Q: The target is sulfopyruvate decarboxylase from Methanobacteriales: MDSSEAVYQGLKSAGINFIVSVPCVNLGKILEIIDEDEDIIHVPVTREEEGLGICAGAYFGGKKTAILMQNSGLGNCVNALGSLYQLYSLPIVMIMSHRGTEGEPIVGQVPMGKATPKVLDAMELEYFNPKNPTDAKGIISKSWDLSVDKGSPISILLDINYW

The starting nanobody, numbered sequentially along its chain, is: EVQLVESGGGVVQPGGSLRLSCAASGFTLGDHQMYWYRQAAGIERELIASINPVGVTRYADSVKGRFTISRDNSENTMYLQMNSLRAEDTGLYYCVKFRGGLSSTLDGRGQYHWGQGTLVTVSS

In silico complex, binder last:
Amino acid sequence: MDSSEAVYQGLKSAGINFIVSVPCVNLGKILEIIDEDEDIIHVPVTREEEGLGICAGAYFGGKKTAILMQNSGLGNCVNALGSLYQLYSLPIVMIMSHRGTEGEPIVGQVPMGKATPKVLDAMELEYFNPKNPTDAKGIISKSWDLSVDKGSPISILLDINYW
Amino acid sequence: EVQLVESGGGVVQPGGSLRLSCAASGFTLGDHQMYWYRQAAGIERELIASINPVGVTRYADSVKGRFTISRDNSENTMYLQMNSLRAEDTGLYYCVKFRGGLSSTLDGRGQYHWGQGTLVTVSS
């Protein structure tokens, strides 16, 4: 199963119908597939924090929401994750292309690659790191309901070797 | 070390009441989202109530209006007041802290600290 198709199928199976994105190299295929799906509203944004605000509004409007981003954007999400999502127990599925992990060819990606799990740990946010498309599809398909049940964001980190 | 110790379970008749307690140690209970789960024999654990640091509560439809989650931060203790108990409320009740972090399981169950549970039996 293609790595990008698995993510899309997981999001569809989860019932995700509202997606915000900050594009990056590894998300290109997924975003093309999403743009062809008439049942999904896709809102590209310039900053991930803006996307979190938009998704909160969409959730209050009855949508099931995901944000697709690179892990480096987590740094501009911290305040919104704490002061909006955790404060009001709002759900969201966060799909992160996790750069800076083992096998990363670009050394400049390494500091945030190492920091990403530590930031999530410090905020007590749950994340998954599926290693193959079958596992990614499986966990993403359950992630919205898990996020709602926990009253907290759920992140899926997809490292260099996943793509 | 995080520890969660439930108490207050017992045998009660339908329509009765019980109050469960969860004594927490190793962390400040009021700073975290906390949960009550229950498990009836032979089936999956059910999330029934939660409370977050600012006091926002949520309830499963099966218990809404009958159960009340609360906490006493000075005692580092969470409570579940269970009223109008029914036979289907019978089960093992768990106090749960969401710990976040990397999940080792696809169902997310490994992301919680669980107490040992307290048994509630609703029977005549």
């Amino acid at each position: 199963m293609d790595s990008s198709e698995a993510v899309y199928q997981g999001l569809k199976s989860a019932g995700i119908n509202f997606i915000v994105s900050v594009p990056c190299v590894n998300l290109g295929k997924i975003l093309e597939i999403i743009d062809e799906d008439e049942d999904i509203i896709h809102v590209p944004v310039t900053r991930e924090e803006e996307g979190l605000g938009i998704c909160a509004g969409a959730y209050f409007g009855g949508k099931k929401t995901a944000i697709l981003m690179q892990n480096s954007g987590l740094g501009n999400c911290v305040n919104a994750l704490g002061s909006l999502y955790q404060l009001y127990s709002l759900p969201i599925v966060m799909i992160m292309s996790h750069r800076g992990t083992e096998g990363e060819p670009i050394v400049g990606q390494v500091p945030m690659g190492k920091a990403t799990p530590k930031v999530l740990d410090a905020m007590e946010l749950e994340y998954f790191n599926p290693k193959n498309p079958t596992d990614a599809k499986g966990i993403i398909s359950k992630s919205w309901d898990l996020s709602v049940d926990k009253g907290s964001p759920i992140s899926i980190l997809l490292d260099i070797n996943y793509w | 070390e995080v520890q969660l110790v439930e108490s207050g379970g017992g045998v009660v008749q339908p329509g009765g009441s019980l109050r469960l307690s969860c004594a927490a140690s190793g962390f400040t209970l009021g700073d975290h989202q906390m949960y009550w789960y229950r498990q009836a024999a032979g089936i999956e654990r059910e999330l029934i109530a939660s409370i977050n640091p600012v006091g926002v509560t949520r309830y499963a439809d099966s218990v809404k209006g009958r159960f009340t989650i609360s906490r006493d931060n000075s005692e580092n203790t969470m409570y579940l007041q269970m009223n109008s108990l029914r036979a289907e409320d019978t089960g093992l009740y768990y106090c749960v802290k969401f710990r976040g972090g990397l999940s080792s399981t696809l169902d997310g169950r490994g992301q919680y600290h669980w107490g040992q549970g307290t048994l509630v039996t609703v029977s005549s």

A: All structures and changes in binding here are computed predictions, with no measurement to confirm them.

Q: What does Gln111→His, in the binder's CDR3, do?

A: It is predicted to destabilize the complex. Gln111 only grazes target Glu126, and histidine makes no lasting contact. So faint an interaction explains little of the loss. The starting design remains the incumbent.

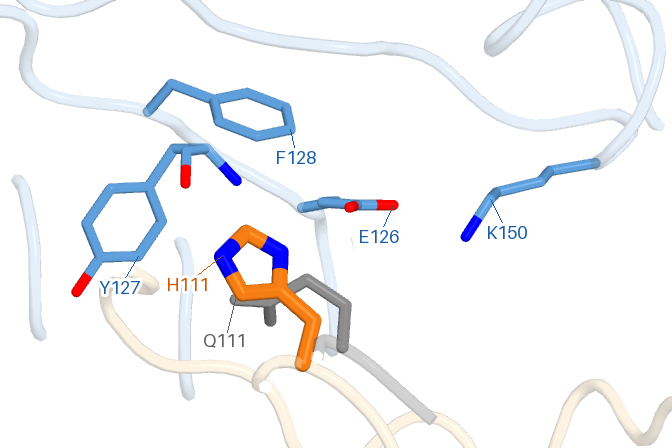
Gln111→His near target Glu126 and Phe128, with the old side chain in gray, the new one in orange and target residues in blue. Dashes in these pictures mark polar contacts in a single prediction; a bond that most other predictions lack is treated as absent in the text.

Q: How does Leu106→Ile + Gly108→Gln fare, also in CDR3?

A: The pair is predicted to be tolerated, with no real gain. Ile106 settles against target Phe128, Ile139 and Lys142, which leucine only brushes, and Gln108 rests on Phe128. Nearby, binder Leu102 reaches target Pro117, and binder Ser103 gains hydrogen bonding to target Asn129. The contacts do not explain why this fuller interface brings no benefit, and neither substitution is kept.

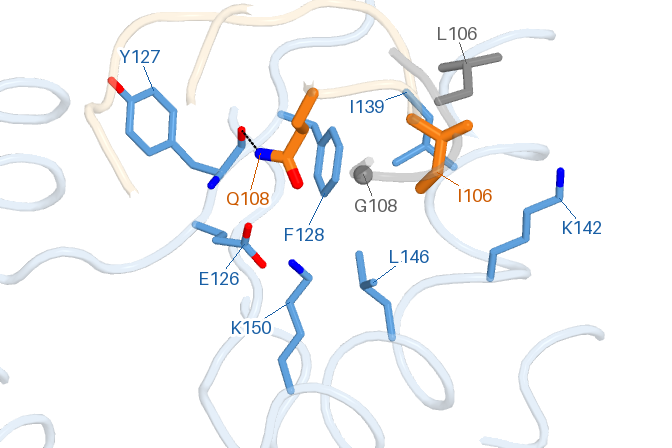
Leu106→Ile + Gly108→Gln beside target Phe128, Ile139 and Lys142.

Q: And Arg58→Ser + Gly108→Ala?

A: This is expected to neither help nor hurt. In CDR2, Arg58 hydrogen-bonds to the backbone of target Ser89, whereas serine bonds to that of Asp149, so one polar contact may stand in for another. Ala108, like glycine, only skims target Glu126 and Phe128. CDR3 also adds contacts with target Pro117 and Asn129, but the incumbent stays.

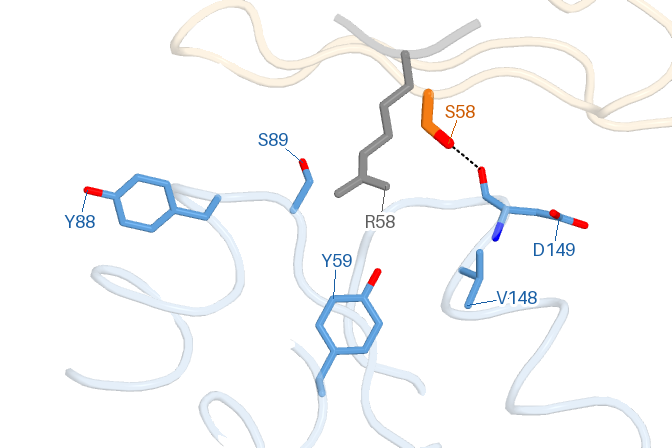
Arg58→Ser with target Ser89 and Asp149.

Q: What about Phe98→Leu in CDR3?

A: It is predicted to be tolerated, leaving things about level. The phenylalanine ring lies against target Glu126, while the smaller leucine scarcely reaches Glu124. That ring contact apparently contributes little in this setting. Leucine is not carried forward.

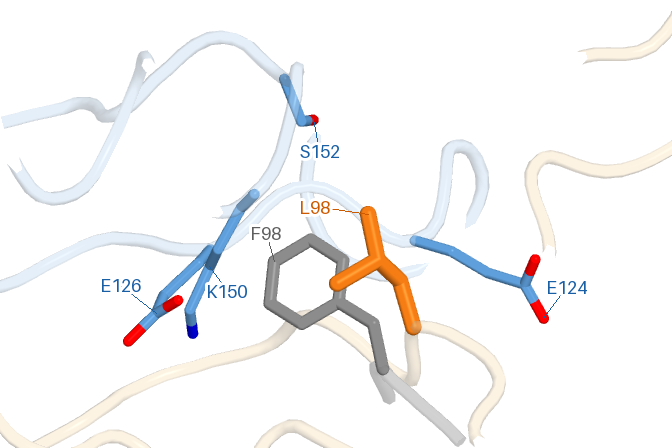
Phe98→Leu near target Glu124 and Glu126.

Q: What happens with Phe98→Tyr + Leu102→Ser?

A: This trial is predicted to stabilize the complex greatly, and it becomes the incumbent. Tyr98 extends the ring's contact from Glu126 alone to the target's Glu124, Leu125 and Glu126. A ring with a polar tip plausibly suits this acidic loop.

Ser102 gives up leucine's packing against target Phe128 and Asn129, but stays against Tyr127 and forms a backbone hydrogen bond to it. Binder Ser103 gains a backbone-to-backbone bond with target Asn129. The smaller residue may let CDR3 sit better along the loop, though neither substitution can be credited separately.

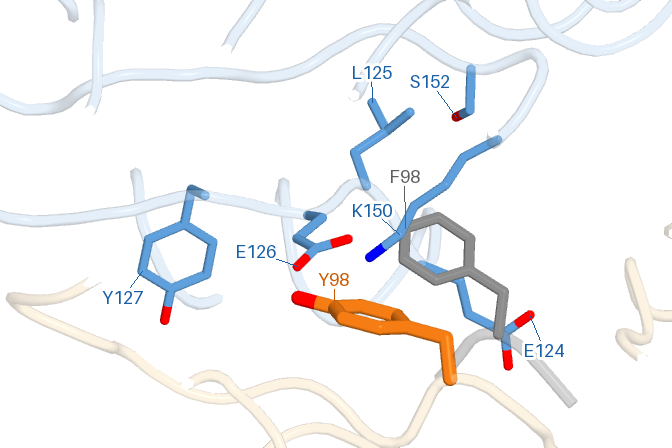
Phe98→Tyr alongside target Glu124, Leu125 and Glu126.

Q: On that design, what does Arg58→Asn + Gly101→Asp do?

A: It is expected to hurt, so the incumbent stands. Asn58 still hydrogen-bonds to target Ser89 but lacks arginine's packing against Gly151. In CDR3, the backbone of Gly101 bonds to target Asp121, and aspartate loses that bond, perhaps because the two acids repel. Binder Ser102 also lets go of target Tyr127, while binder Ser103 shifts there from Phe128. A new hydrogen bond from binder Tyr37 to target Lys150 evidently does not compensate.

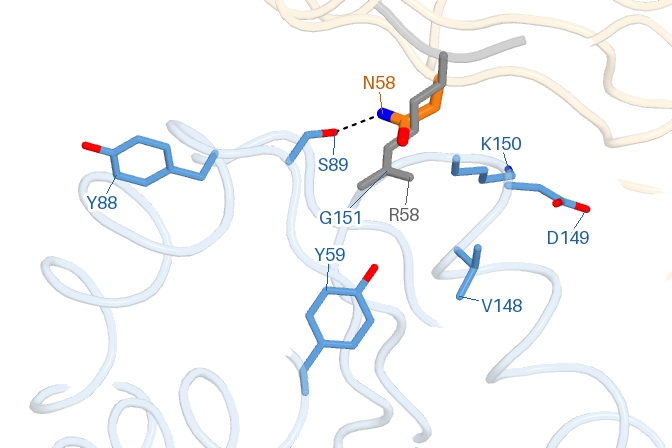
Arg58→Asn near target Ser89 and Gly151.

Q: How about Tyr35→Phe + Val56→Ile?

A: The combination is predicted to be advantageous, and both substitutions join the incumbent. In CDR1, Phe35 lies against target Lys150 just as tyrosine does, suggesting that the hydroxyl is dispensable. In CDR2, Val56 has only glancing contact with target Leu87 and Ser89, while the longer isoleucine reaches the ring of Tyr88. That hydrophobic contact is a plausible source of the gain, although the trial does not isolate it.

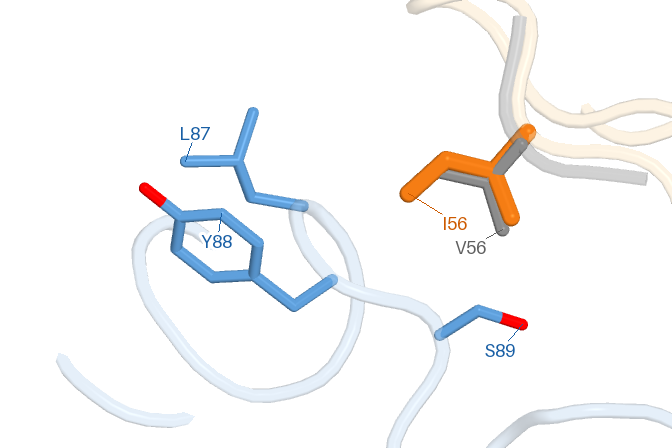
Val56→Ile beside target Leu87, Tyr88 and Ser89.

Q: What comes of Arg58→Lys + Gly100→Glu?

A: It is predicted to be severely damaging and is dropped. Lysine retains the positive charge and the contact with target Gly151, but not arginine's hydrogen bonding to Ser89. In CDR3, Glu100 presses against target Asp121, putting one acid by another where glycine takes almost no room. Binder Tyr98 gains contact with Asp121, but binder Ser102 loses its hold on target Tyr127, and Ser103 its bond to Asn129. Charge or bulk may be displacing CDR3, though either substitution could contribute.

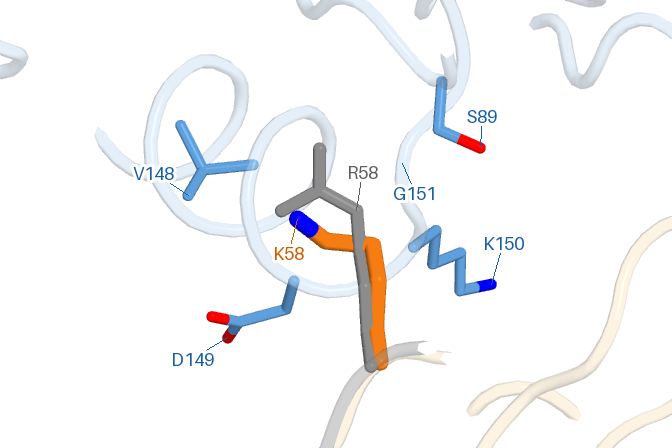
Arg58→Lys with target Ser89 and Gly151.

Q: And Ile56→Phe + Gly101→His?

A: A large destabilization is predicted, and the incumbent is unchanged. Phe56 sits against target Ser89 instead of Tyr88, and neighboring binder Asn52 loses its bond to the backbone of target Leu87. His101 preserves the backbone bond to target Asp121, but binder Ser102 loses its bond to Tyr127. Both replacements are bulkier, so crowding at either site could be responsible.

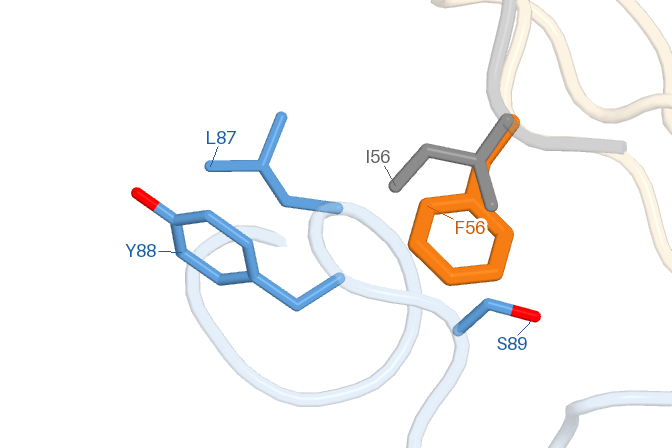
Ile56→Phe near target Leu87, Tyr88 and Ser89.

Q: What does Gly108→Thr do by itself?

A: It is expected to help, giving a new incumbent. Gly108 has no persistent contact, whereas threonine rests against target Phe128. The gain comes despite the loss of binder Ser102's hydrogen bond to target Tyr127. A compact, branched side chain may fit this aromatic surface well. Contact alone seems insufficient, since glutamine also reaches Phe128 in an earlier, neutral pairing.

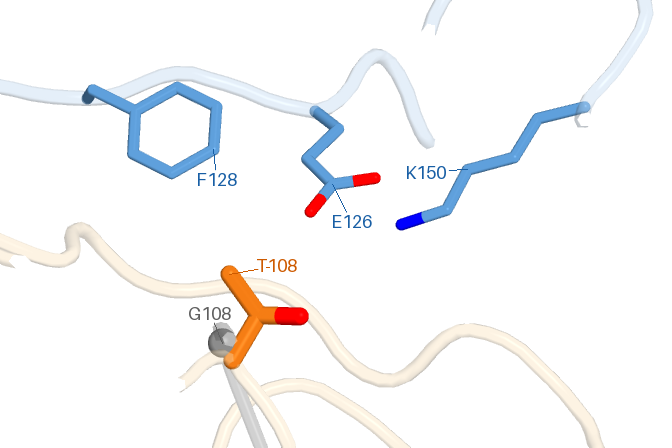
Gly108→Thr beside target Phe128.

Q: What is the outlook for Phe35→Lys + Ser103→Tyr?

A: The pair is expected to hurt badly and is not kept. Lys35 replaces a ring lying against target Lys150 with a like charge close to it. Binder Gln33 and Asn52 lose their bonds to the target backbone at Lys150 and Leu87, and framework Leu47 leaves target Asp149. Tyr103 keeps the backbone bond with target Asn129 but loses the packing against Phe128. Binder Ile56 and Gln111 gain contacts, apparently too little to compensate. Repulsion at Lys150 is a likely factor, though tyrosine may share the blame.

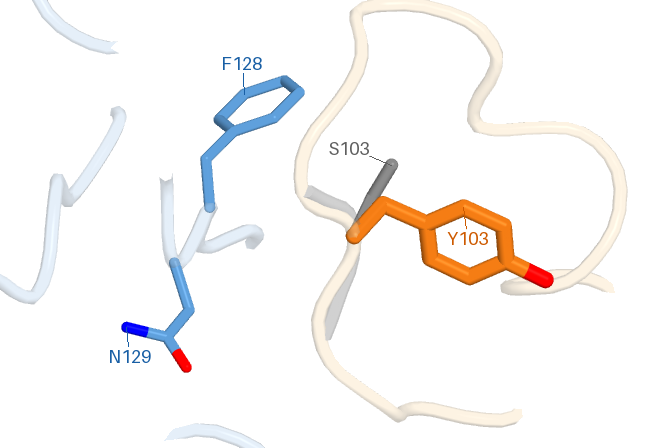
Ser103→Tyr near target Phe128 and Asn129.

Q: How does Ser103→Ile + Ser104→Arg compare?

A: It is predicted to destabilize the complex, so both CDR3 serines stay. Ile103 preserves the contacts with target Phe128 and Asn129, and binder Ser102 regains its bond to Tyr127. Ser104 only lightly touches the target, whereas arginine lies against target Lys131. Bringing those positive charges together is the more evident liability.

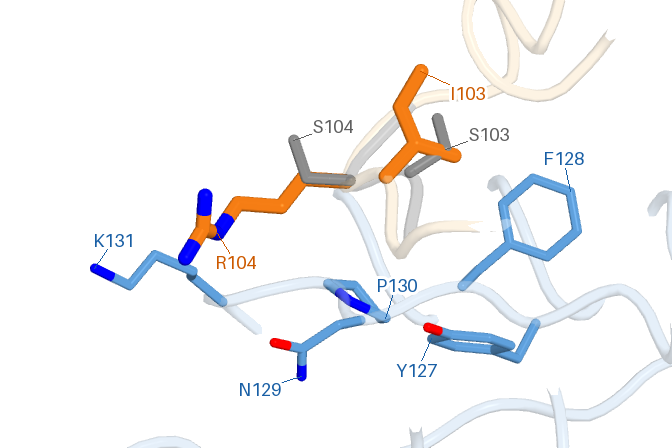
Ser103→Ile + Ser104→Arg along target Phe128, Asn129 and Lys131.

Q: What about Asn52→Leu in CDR2?

A: This substitution is predicted to be damaging and is set aside. The asparagine amide hydrogen-bonds to the target backbone at Gln86 and Leu87. Leucine is similar in size, but its side chain cannot make those bonds and leans on Ser89 instead. Binder Leu106 also loses contact with target Phe128. The site appears to need a polar partner for its backbone.

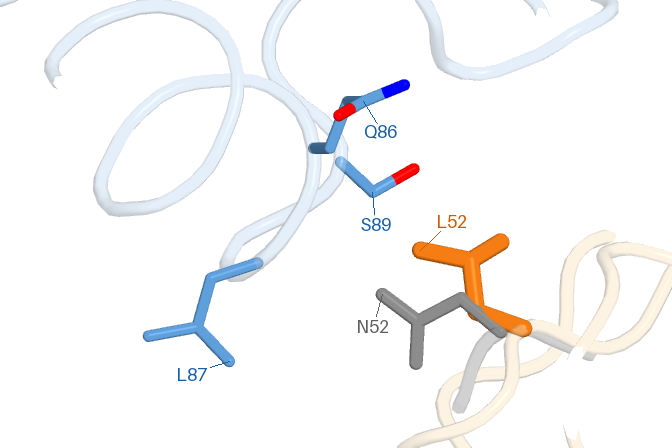
Asn52→Leu with target Gln86, Leu87 and Ser89.

Q: And Lys97→Thr + Ser102→Arg?

A: Together they are expected to hurt, and the incumbent holds. Lys97 in CDR3 forms a salt bridge with target Glu124, while the short, neutral threonine finds no stable partner. Arg102 stays against target Tyr127 and also reaches Pro117. Losing the charge pair probably outweighs that added packing, although arginine could carry its own cost.

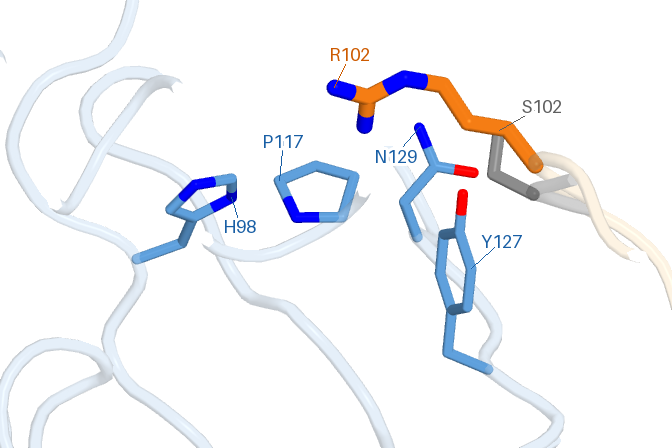
Ser102→Arg near target Pro117 and Tyr127.

Q: What follows from Arg58→Phe + Lys97→Arg?

A: A less stable complex is predicted, so neither is adopted. Arg97 maintains the salt bridge with target Glu124. In the incumbent, Arg58 hydrogen-bonds to the backbone of target Val148 and lies against Gly151; phenylalanine trades these for contact with Asp149. Binder Asn52 gains a bond to target Ser89. The loss of a hydrogen-bonding side chain at 58 may be the cause, but its effect is not isolated.

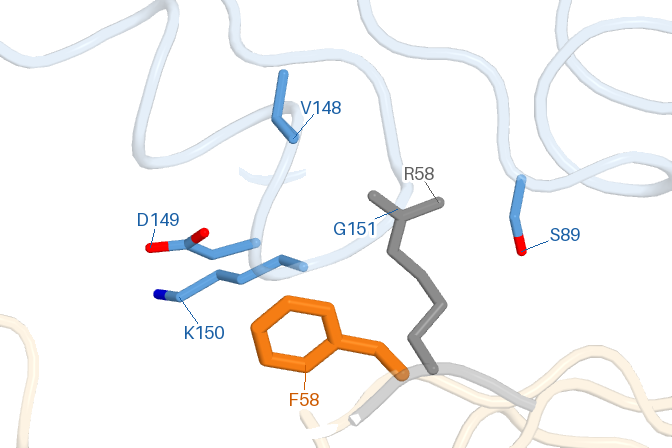
Arg58→Phe beside target Val148, Asp149 and Gly151.

Q: What does Leu106→Arg do?

A: It is predicted to be damaging, and leucine stays. In the incumbent, Leu106 nestles against target Phe128 and the helix residues Ile139 and Lys142. Arginine keeps only the packing with Ile139 and brings its charge near Lys142. Poorer hydrophobic contact and repulsion probably both matter.

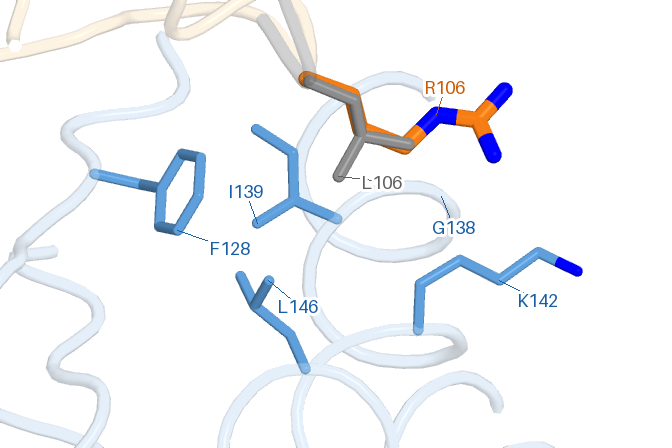
Leu106→Arg among target Phe128, Ile139 and Lys142.

Q: Which design ranks highest overall?

A: The one carrying Tyr35→Phe + Val56→Ile + Phe98→Tyr + Leu102→Ser + Gly108→Thr. It is predicted to form a far more stable complex than the start, and its interface is modelled with confidence.

Its sequence is: EVQLVESGGGVVQPGGSLRLSCAASGFTLGDHQMFWYRQAAGIERELIASINPVGITRYADSVKGRFTISRDNSENTMYLQMNSLRAEDTGLYYCVKYRGGSSSTLDTRGQYHWGQGTLVTVSS

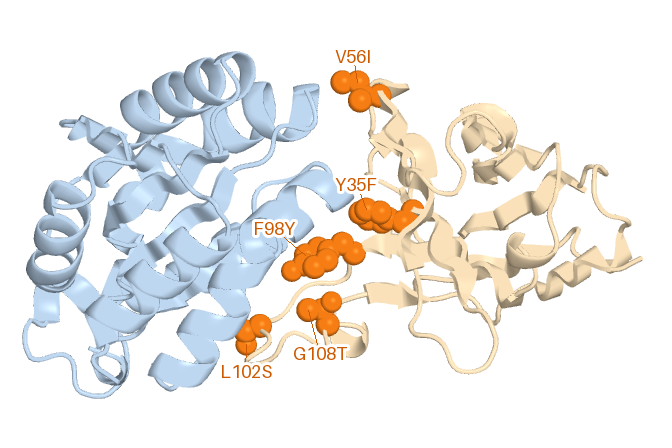
The whole final complex, with the target in pale blue, the binder in pale orange and side chains that differ from the start as orange spheres.

Q: What does this target want from a binder?

A: The predictions favor a CDR3 that follows the target loop from Glu124 to Asn129. That means a positive residue at binder position 97 for Glu124, tyrosine at 98 together with serine at 102, and backbone hydrogen bonds from Gly101 and Ser103 to target Asp121 and Asn129. An aliphatic residue at 106 and threonine at 108 cover target Phe128.

Elsewhere in the favored design, binder His32 bonds to target Glu124, while binder Gln33, Phe35, Leu47 and Tyr112 surround target Lys150. CDR2 does best with an amide at 52 for the target backbone, a medium-sized hydrophobe at 56 for target Tyr88, and a hydrogen-bonding residue at 58, where arginine is retained and serine appears tolerable.

The predictions disfavor positive charges next to target Lys131, Lys142 or Lys150, acids next to Asp121, added bulk at binder positions 56 and 101, and a nonpolar residue at 52. The warnings about binder positions 52 and 106 rest on single substitutions; the others are inferred from pairs and are less certain.